# Mutating a minibinder against MraZ

The target is the transcriptional regulator MraZ from Desulfobacterales.

Target sequence: MFRSSSCHTIDDKGRLIIPARFRKVLKAEDDYGIVVSCKDGCIFAFTFTEWKAIEDRLKTAKTSTMQKFKRFFLGNACPLTCDKQDRVLIPQNLRTYAGINKEVVLVGVLDRFEIWAKEKWEQEQKAMEQELEREEVREEIASIGL

Starting binder: NPPGYISPDQSWELDLELIGLVNANRGSSDERAERIWDLASDYQEARAQGAPGAELRRLARRVKDYVANH

Backbone model:
């Protein structure tokens, strides 16, 4: 599973080093690549195994809203592989969507990791602190013992 | 389908094919492995920018030709 956060830079060509802690997850699944797409103002990154599970779940989604989501999320999806220096080339359209120029934060969220523009990550942290004050949100979090 | 059209399913399969070539050649010399990765990356960037299917096939052919001839 992908864990913790770290700060990195994307180079002028759009290459991003995959940190060793995330490469360990990829190697444990016998993968040298990820599938990326965009959601929530950032880039989502999955192992090929988890991506197949996502596809299987999406196959059964039938509502109009879910058909629009499938088009967006699957349509922007791109499989990537690492070079010998453990970098992946992040497609320009995904960098534009996420507002990424140079500085990024890579955040492990167990079954995926996320790539955030550094400034957007800082804004997201502040927005979540405000969201955590809402009663509905507090109740949901309490349901898992926190 | 018009000449040069690539359906979404066909482009995903081509993506995976090229990634397979990169991975299969990861153990070769650093120069060869990096060149193959660079050529596959050209395809990937063009795909992400909405390049026509004819261009995508041309870029994919460059990867395959390099692998076959070097």
């Amino acid at each position: 599973m992908f864990r913790s956060s770290s700060c990195h830079t994307i180079d002028d060509k759009g290459r991003l080093i995959i940190p060793a802690r995330f490469r360990k997850v990829l190697k444990a699944e016998d993968d040298y690549g990820i599938v990326v797409s965009c959601k929530d103002g950032c880039i989502f990154a999955f192992t090929f195994t988890e991506w197949k599970a996502i596809e299987d779940r999406l196959k059964t989604a039938k509502t109009s809203t879910m058909q629009k989501f499938k088009r967006f999320f699957l349509g922007n999806a791109c499989p990537l592989t690492c070079d010998k220096q453990d970098r992946v080339l992040i497609p320009q359209n995904l960098r534009t969507y996420a507002g990424i120029n140079k500085e990024v934060v890579l955040v492990g969220v167990l079954d995926r990791f996320e790539i955030w523009a550094k400034e957007k990550w800082e804004q997201e942290q502040k927005a979540m602190e405000q969201e955590l004050e809402r009663e509905e949100v507090r109740e949901e979090i309490a349901s898992i013992g926190l | 389908n018009p000449p040069g059209y690539i359906s979404p399913d066909q482009s995903w399969e081509l993506d995976l094919e090229l990634i397979g070539l990169v991975n299969a050649n990861r153990g070769s010399s650093d120069e060869r492995a990096e060149r193959i990765w660079d050529l596959a990356s050209d395809y990937q960037e063009a795909r992400a920018q909405g390049a026509p299917g004819a261009e995508l096939r041309r870029l994919a052919r460059r990867v395959k030709d390099y692998v076959a001839n070097h």

All structures and outcomes here are computational predictions of the interface, not measurements.

## The helices along the target's Pro79 and Leu89

The first mutant changes binder isoleucine 19 to leucine and glutamine 49 to arginine, and ranks worse than the starting design, our initial reference. Ile19, in helix 1, lies against the target's strand at Pro79, Leu80 and Thr81, while Gln49, in helix 2, only grazes target Gln92. The mutant cannot be placed reliably, so either mutation could be responsible.

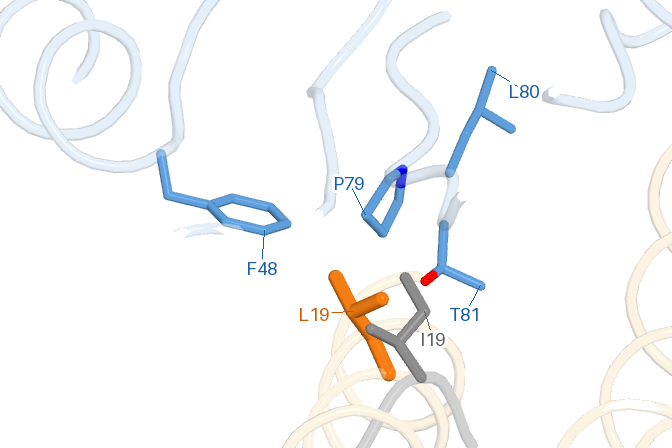
Isoleucine 19 to leucine near target Pro79, Leu80 and Thr81, with the old side chain gray, the new one orange and the target's residues blue. The close-ups each come from a single predicted structure, whose polar contacts are dashed; some don't hold up in repeat predictions, and the text doesn't count them.

Changing serine 41 to threonine and alanine 48 to serine, both in helix 2, is predicted to be advantageous. Ser41 hardly reaches target Leu89, whereas Thr41 packs against it; residue 48 rests on target Pro91 either way. Threonine's extra methyl plausibly suits the leucine, though neither mutation is tested alone. Both carry forward into the new reference.

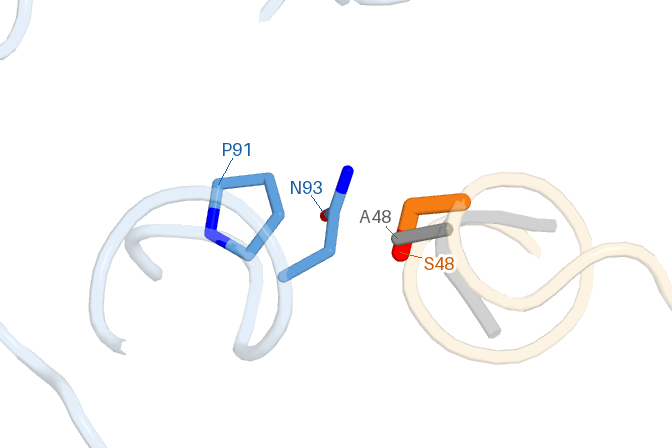
Alanine 48 to serine, beside target Pro91 and Asn93.

## The loop facing the target's Thr81 to Lys84

Arginine 26 to glutamine with arginine 47 to phenylalanine gives a predicted loss. From the binder's loop, Arg26 leans on target Tyr32 and hydrogen-bonds to Thr81 and the backbone of Cys82, while its own backbone bonds to Lys84. Binder Arg47 merely brushes target Ala77. No dependable pose emerges, perhaps because glutamine lacks the reach of Arg26.

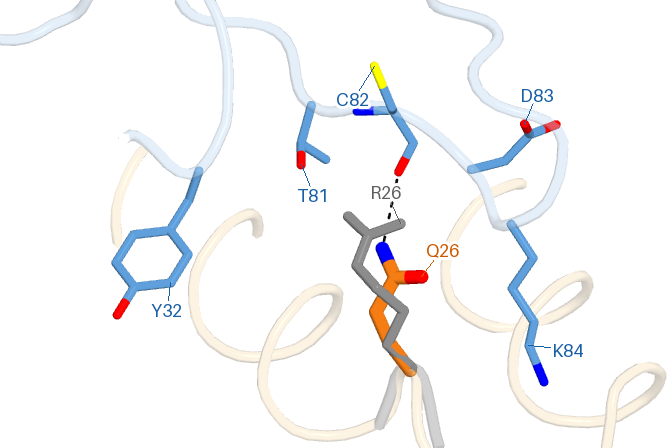
Arginine 26 to glutamine, with target Tyr32, Thr81, Cys82 and Lys84.

Arginine 26 to phenylalanine, paired with glutamate 45 to isoleucine, is predicted to be severely damaging. In the reference, Glu45 of helix 2 touches target Leu89 and forms a salt bridge with Arg95. Isoleucine cannot make that bridge, nor can a phenyl ring donate arginine's hydrogen bonds, which may be why the mutant has no convincing placement.

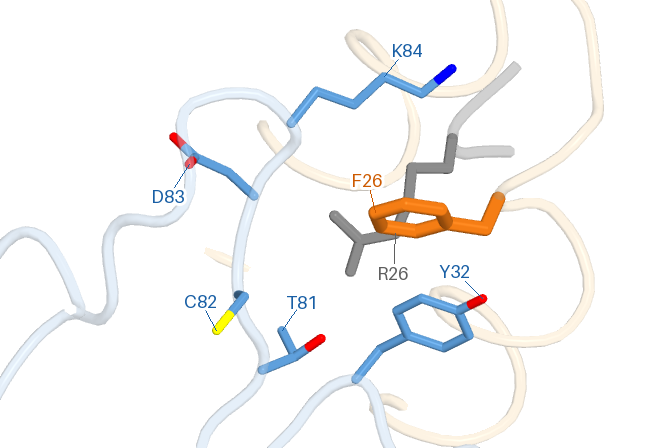
Arginine 26 to phenylalanine, near target Tyr32 and Thr81 through Lys84.

Arginine 26 to glutamate plus glutamine 49 to tryptophan ranks far worse. The loop trades a long hydrogen-bond donor for a shorter acceptor of opposite charge, and a bulky ring replaces a glancing contact with target Gln92. I suspect the loop, but the pose is too uncertain to tell.

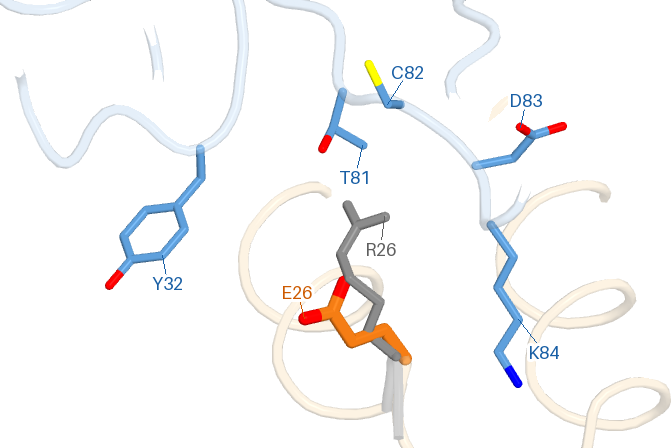
Arginine 26 to glutamate, with target Thr81, Cys82 and Asp83.

## The ends of helix 2

With aspartate 30 to valine and serine 48 to lysine, the predicted effect is strongly negative. Valine cannot keep Asp30's salt bridge to target Lys84, and lysine may be too long for the spot against target Pro91, where alanine and serine both fit. There is no reliable pose to check either idea against.

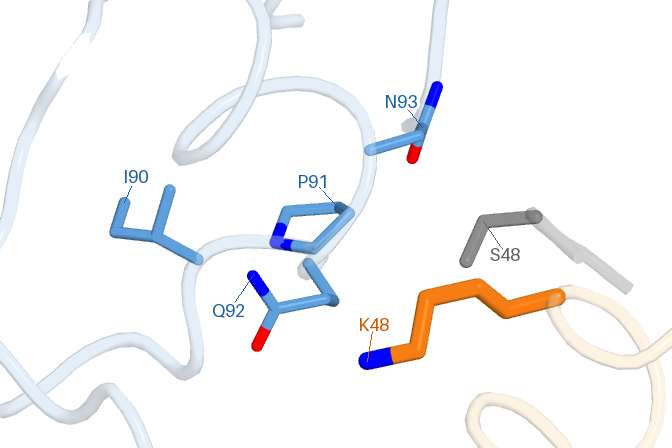
Serine 48 to lysine, alongside target Ile90 through Asn93.

Aspartate 30 to glutamate with alanine 33 to arginine is predicted to weaken binding. Both original residues contact target Lys84; neither replacement holds a steady contact. The binder shifts, bringing Ile19 onto target Phe48 and pairing Asp38 and Glu45 with target Lys84 and Lys13, respectively. Meanwhile its Val22, Asn23 and Arg26 lose contacts with target Thr81, for which the new salt bridges apparently do not compensate.

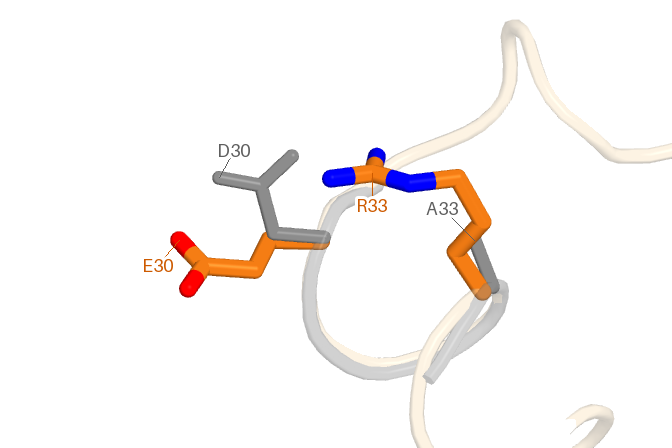
Aspartate 30 to glutamate and alanine 33 to arginine, with the old binder laid onto the new pose.

The mutant carrying glutamate 45 to arginine and arginine 47 to aspartate ranks worse. Neither new side chain engages the target steadily, and Arg45 may be repelled by target Arg95, the glutamate's former partner. Binder Trp37 also leaves target Arg15, although Ile19 gains target Phe48 and Gln44 bonds to the backbone of target Pro79.

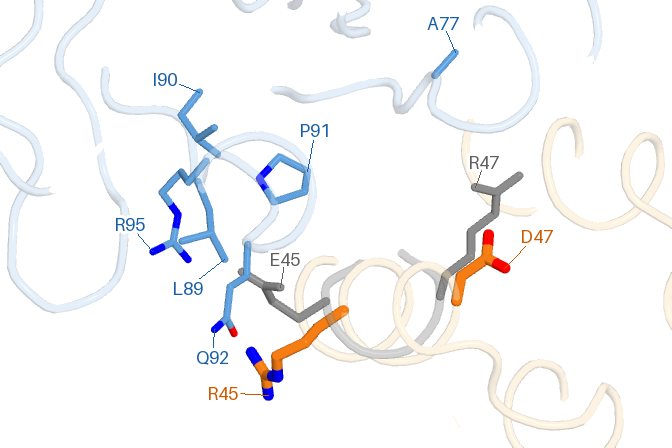
Glutamate 45 to arginine and arginine 47 to aspartate, with target Ala77, Leu89 and Arg95.

## Polar contacts along the target's strands

Aspartate 15 to isoleucine together with serine 28 to methionine brings a large predicted loss. Asp15, in helix 1, sits against target Pro79, and Ser28 bonds through its backbone to target Lys84. Methionine could in principle keep that bond, and without a trustworthy pose the contacts do not explain the result.

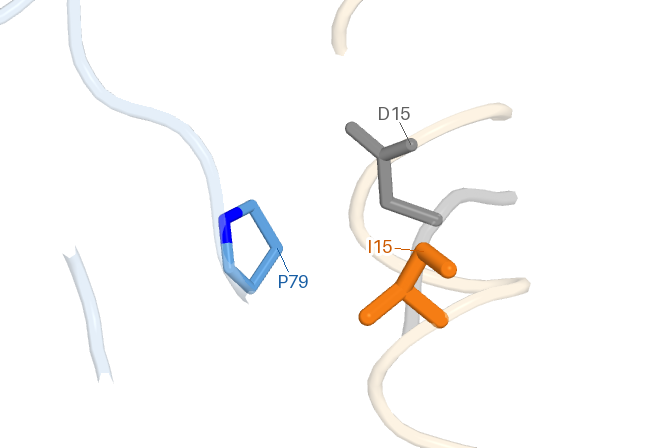
Aspartate 15 to isoleucine, next to target Pro79.

Changing asparagine 23 to tyrosine and glutamate 45 to glutamine is predicted to be damaging. Tyr23, in helix 1, still touches target Tyr32 but lacks asparagine's hydrogen bond to Thr81. Binder Arg26 loses its hold on target Tyr32, Thr81 and Cys82, possibly crowded out by the ring. Neutral Gln45 gives up the salt bridge and only skims target Leu89.

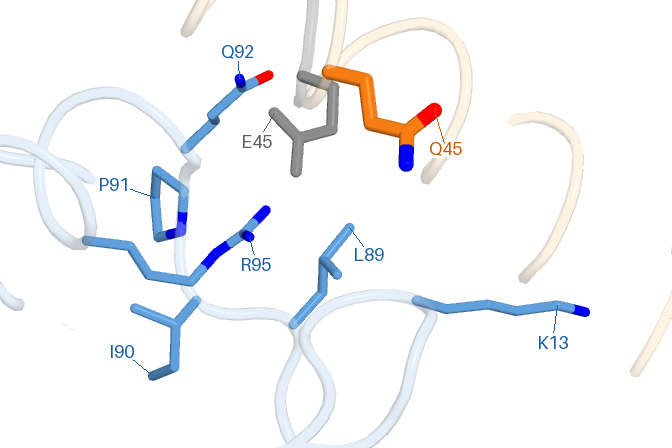
Glutamate 45 to glutamine, with target Lys13, Leu89 and Arg95.

For aspartate 30 to glutamate with glutamine 44 to lysine, the predicted effect is negative. Gln44, in helix 2, lies on target Cys78 and Leu80 and bonds to the backbone of Leu89; Lys44 scarcely meets Leu89. Glu30 loses the bridge to target Lys84 despite keeping its charge, suggesting that length matters. Binder Trp37 gains target Cys82 but loses Arg15, Leu89 and its bond to the Thr81 backbone.

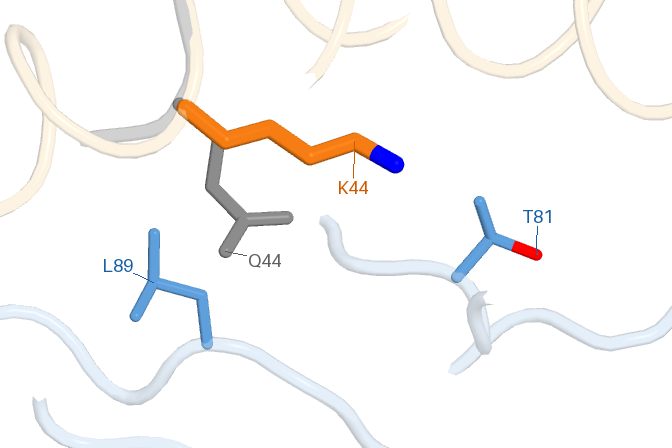
Glutamine 44 to lysine near target Thr81 and Leu89, with the old binder laid onto the new pose.

## Helix 1 and the adjoining loop

Isoleucine 19 to leucine with arginine 26 to lysine ranks worse. Leu19 keeps isoleucine's strand contacts and adds target Tyr32, while Lys26 keeps arginine's hydrogen bonds but leaves that tyrosine. The cost may lie elsewhere, since binder Asn23 and Trp37 both lose their hydrogen bonds to target Thr81. Even conservative mutations can disturb their neighbours.

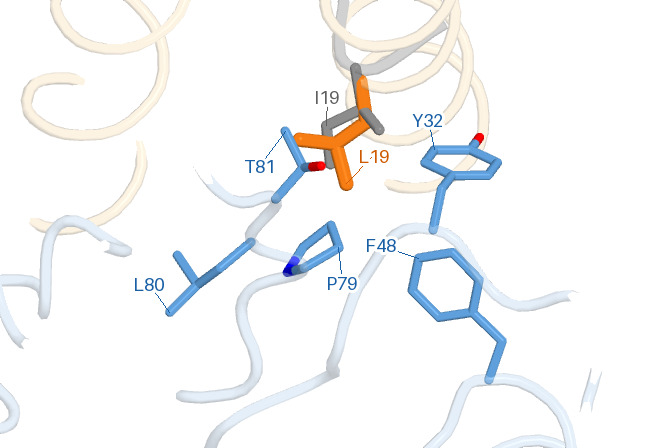
Isoleucine 19 to leucine, with target Tyr32 and Pro79 through Thr81.

Arginine 26 to asparagine and glutamine 49 to serine are together predicted to weaken binding greatly. Asparagine is probably too short to span to target Thr81 and Cys82, whereas residue 49 has only a faint contact with target Gln92 to lose. The mutant's placement is unresolved.

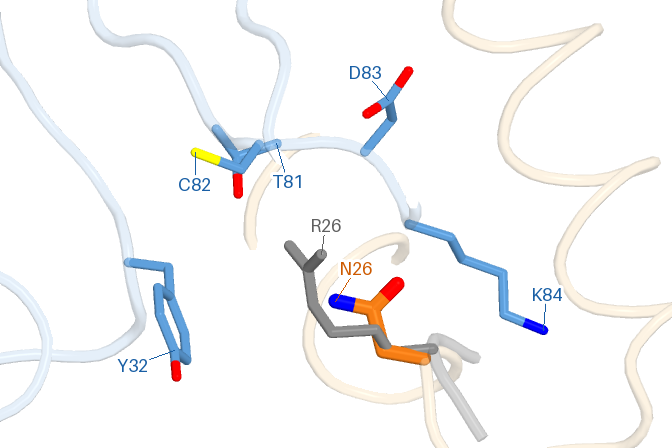
Arginine 26 to asparagine, beside target Tyr32, Thr81 and Cys82.

Leucine 16 to lysine with glutamate 45 to glutamine is a predicted loss. Leu16 covers target Pro79, a nonpolar ring unlikely to welcome a charge, and Gln45 cannot form an ion pair with target Arg95. Either could account for the lack of a settled pose.

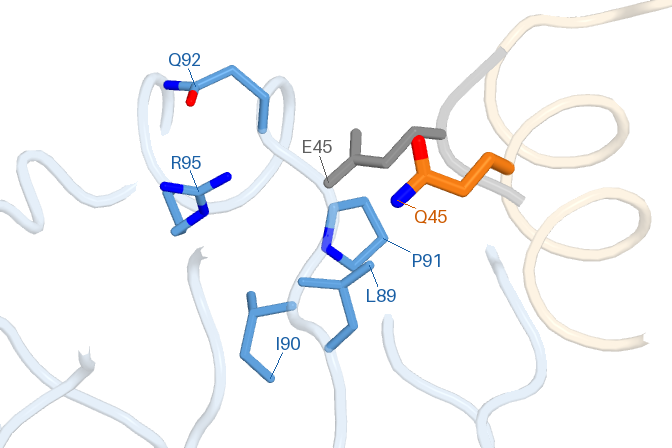
Glutamate 45 to glutamine, near target Leu89, Gln92 and Arg95.

Combining arginine 26 to glutamine with glutamate 45 to glutamine is predicted to be damaging. Both side chains stay polar but lose their charge, and the binder finds no reliable position. Amides may be poor substitutes in the contacts with target Thr81, Cys82 and Arg95, though the two effects cannot be separated.

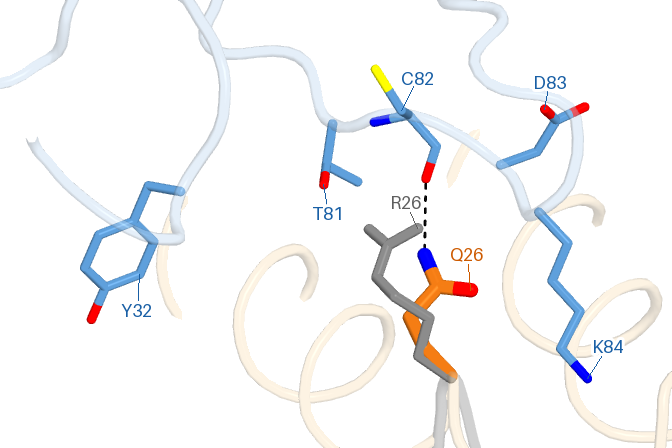
Arginine 26 to glutamine, facing target Tyr32 and Thr81 through Lys84.

Isoleucine 19 to leucine, now with serine 28 to glutamate, ranks far worse. The original residues contact the target's Pro79 strand and Lys84, respectively, and the new pose is uncertain. An acid near a lysine might look attractive, but Ser28 bonds through its backbone, so loop shape may matter more than charge.

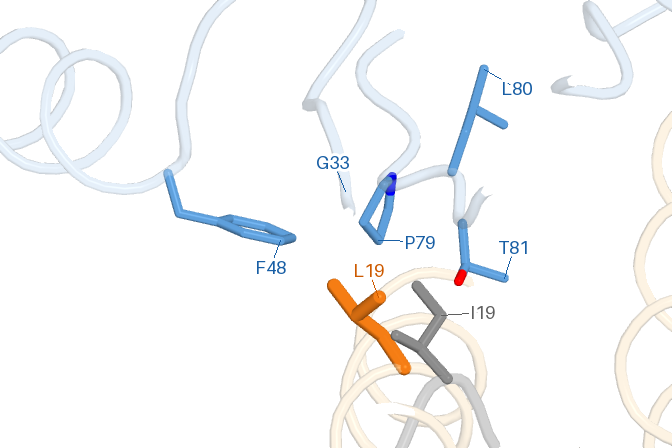
Isoleucine 19 to leucine, with target Gly33, Phe48 and Pro79 through Thr81.

Aspartate 15 to glutamine with lysine 64 to arginine gives a large predicted gain. Gln15 keeps the packing against target Pro79 and adds a hydrogen bond to its backbone. Glutamine is longer than aspartate and, unlike it, can donate to a carbonyl. Residue 64, in helix 3, has no steady target contact before or after, so Gln15 is the likelier cause, though it is not isolated. Both mutations join the reference.

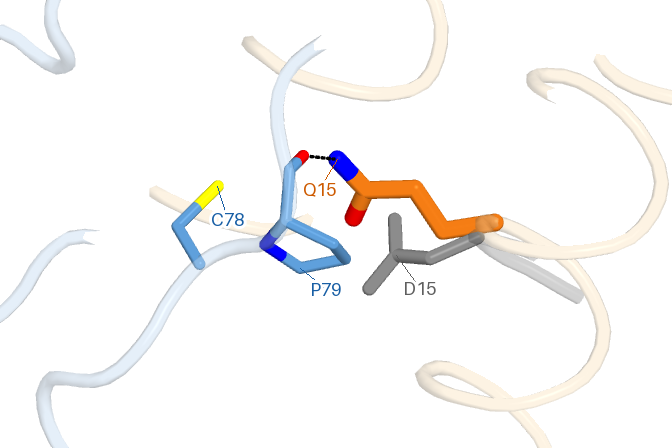
Aspartate 15 to glutamine, beside target Cys78 and Pro79.

## Around the target's Lys84

Asparagine 23 to proline with glutamate 34 to valine is predicted to be highly damaging. Pro23 loses asparagine's contacts with target Tyr32 and Thr81 and, lacking a backbone NH, may distort helix 1. Val34, in helix 2, does reach target Lys84, where Glu34 has no steady partner. However, binder Arg26 and Ser28 lose their bonds to target Cys82 and Lys84, respectively, and Trp37 leaves target Val88.

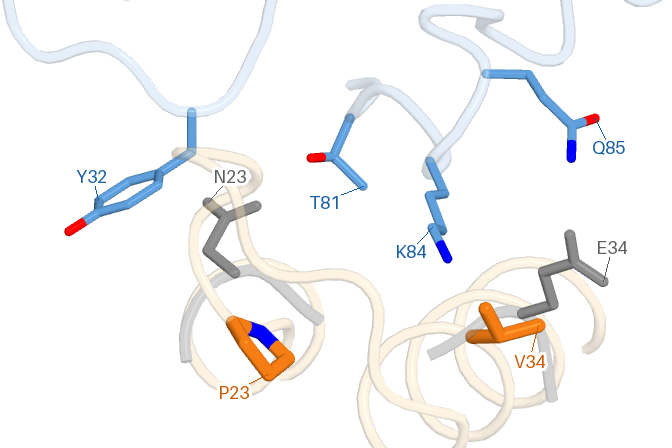
Asparagine 23 to proline and glutamate 34 to valine, with target Tyr32, Thr81 and Lys84.

Aspartate 30 to proline with threonine 41 to asparagine is predicted to be tolerated, ranking about level with the reference. Asn41 still lies against target Leu89. Binder residues 28, 30 and 33 let go of target Lys84, but Glu34 bridges to target Arg87, albeit near the like-charged Asp83, and Trp37 exchanges target Leu89 for Arg87. These changes seem to cancel, and neither mutation is kept.

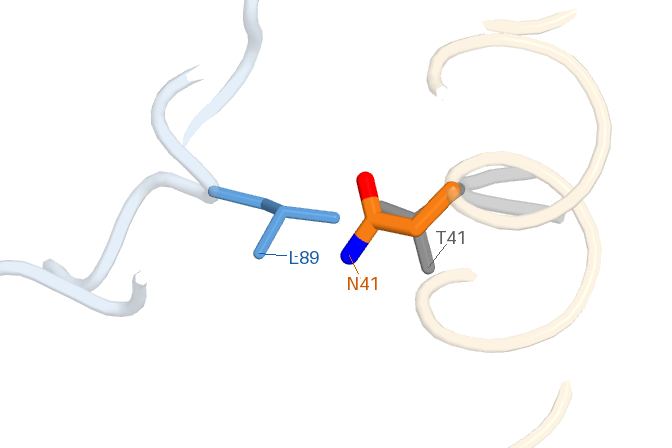
Threonine 41 to asparagine, against target Leu89.

## The whole interface

The best design ranks far better than the start and has a confidently predicted interface. It carries aspartate 15 to glutamine, serine 41 to threonine, alanine 48 to serine and lysine 64 to arginine.

Final binder: NPPGYISPDQSWELQLELIGLVNANRGSSDERAERIWDLATDYQEARSQGAPGAELRRLARRVRDYVANH

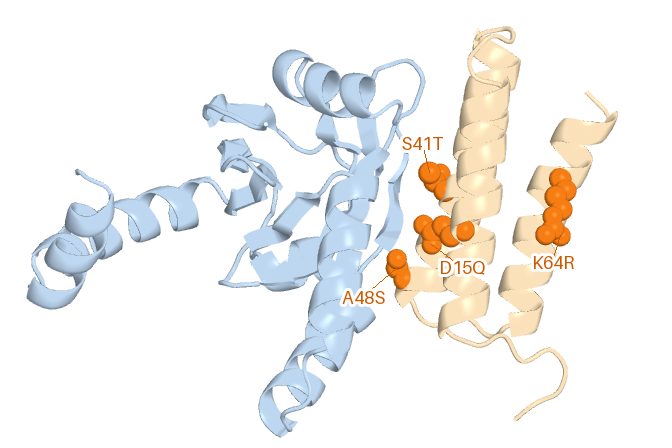
The final complex, with the target pale blue, the binder pale orange and the side chains that differ from the start as orange spheres.

The predictions favor a binder that covers the target's Pro79 to Thr81 strand with nonpolar side chains, here Trp12, Leu16, Ile19 and Val22. They also favor hydrogen bonds to the target's backbone, from Gln15 to Pro79, Trp37 to Thr81 and Gln44 to Leu89. Both tryptophans make broad contacts, though neither they nor Val22 are tested by mutation.

Around the binder's loop, the preferred arrangement has Asn23 and the long Arg26 bonding to target Thr81, with small Ser28 and Ala33 beside target Lys84. Asp30's salt bridge appears dispensable when other contacts replace it. Further along helix 2, modest side chains at 41 and 48 suit target Leu89 and Pro91. Glutamate remains preferred at 45, although in the final model it only packs against target Leu89.

With the caution that every mutation is tested in a pair, the predictions argue against replacing binder Arg26, Glu45, Asn23 or Ser28, against lysine at 16, 44 or 48, and even against the mild-looking leucine at 19 or glutamate at 30.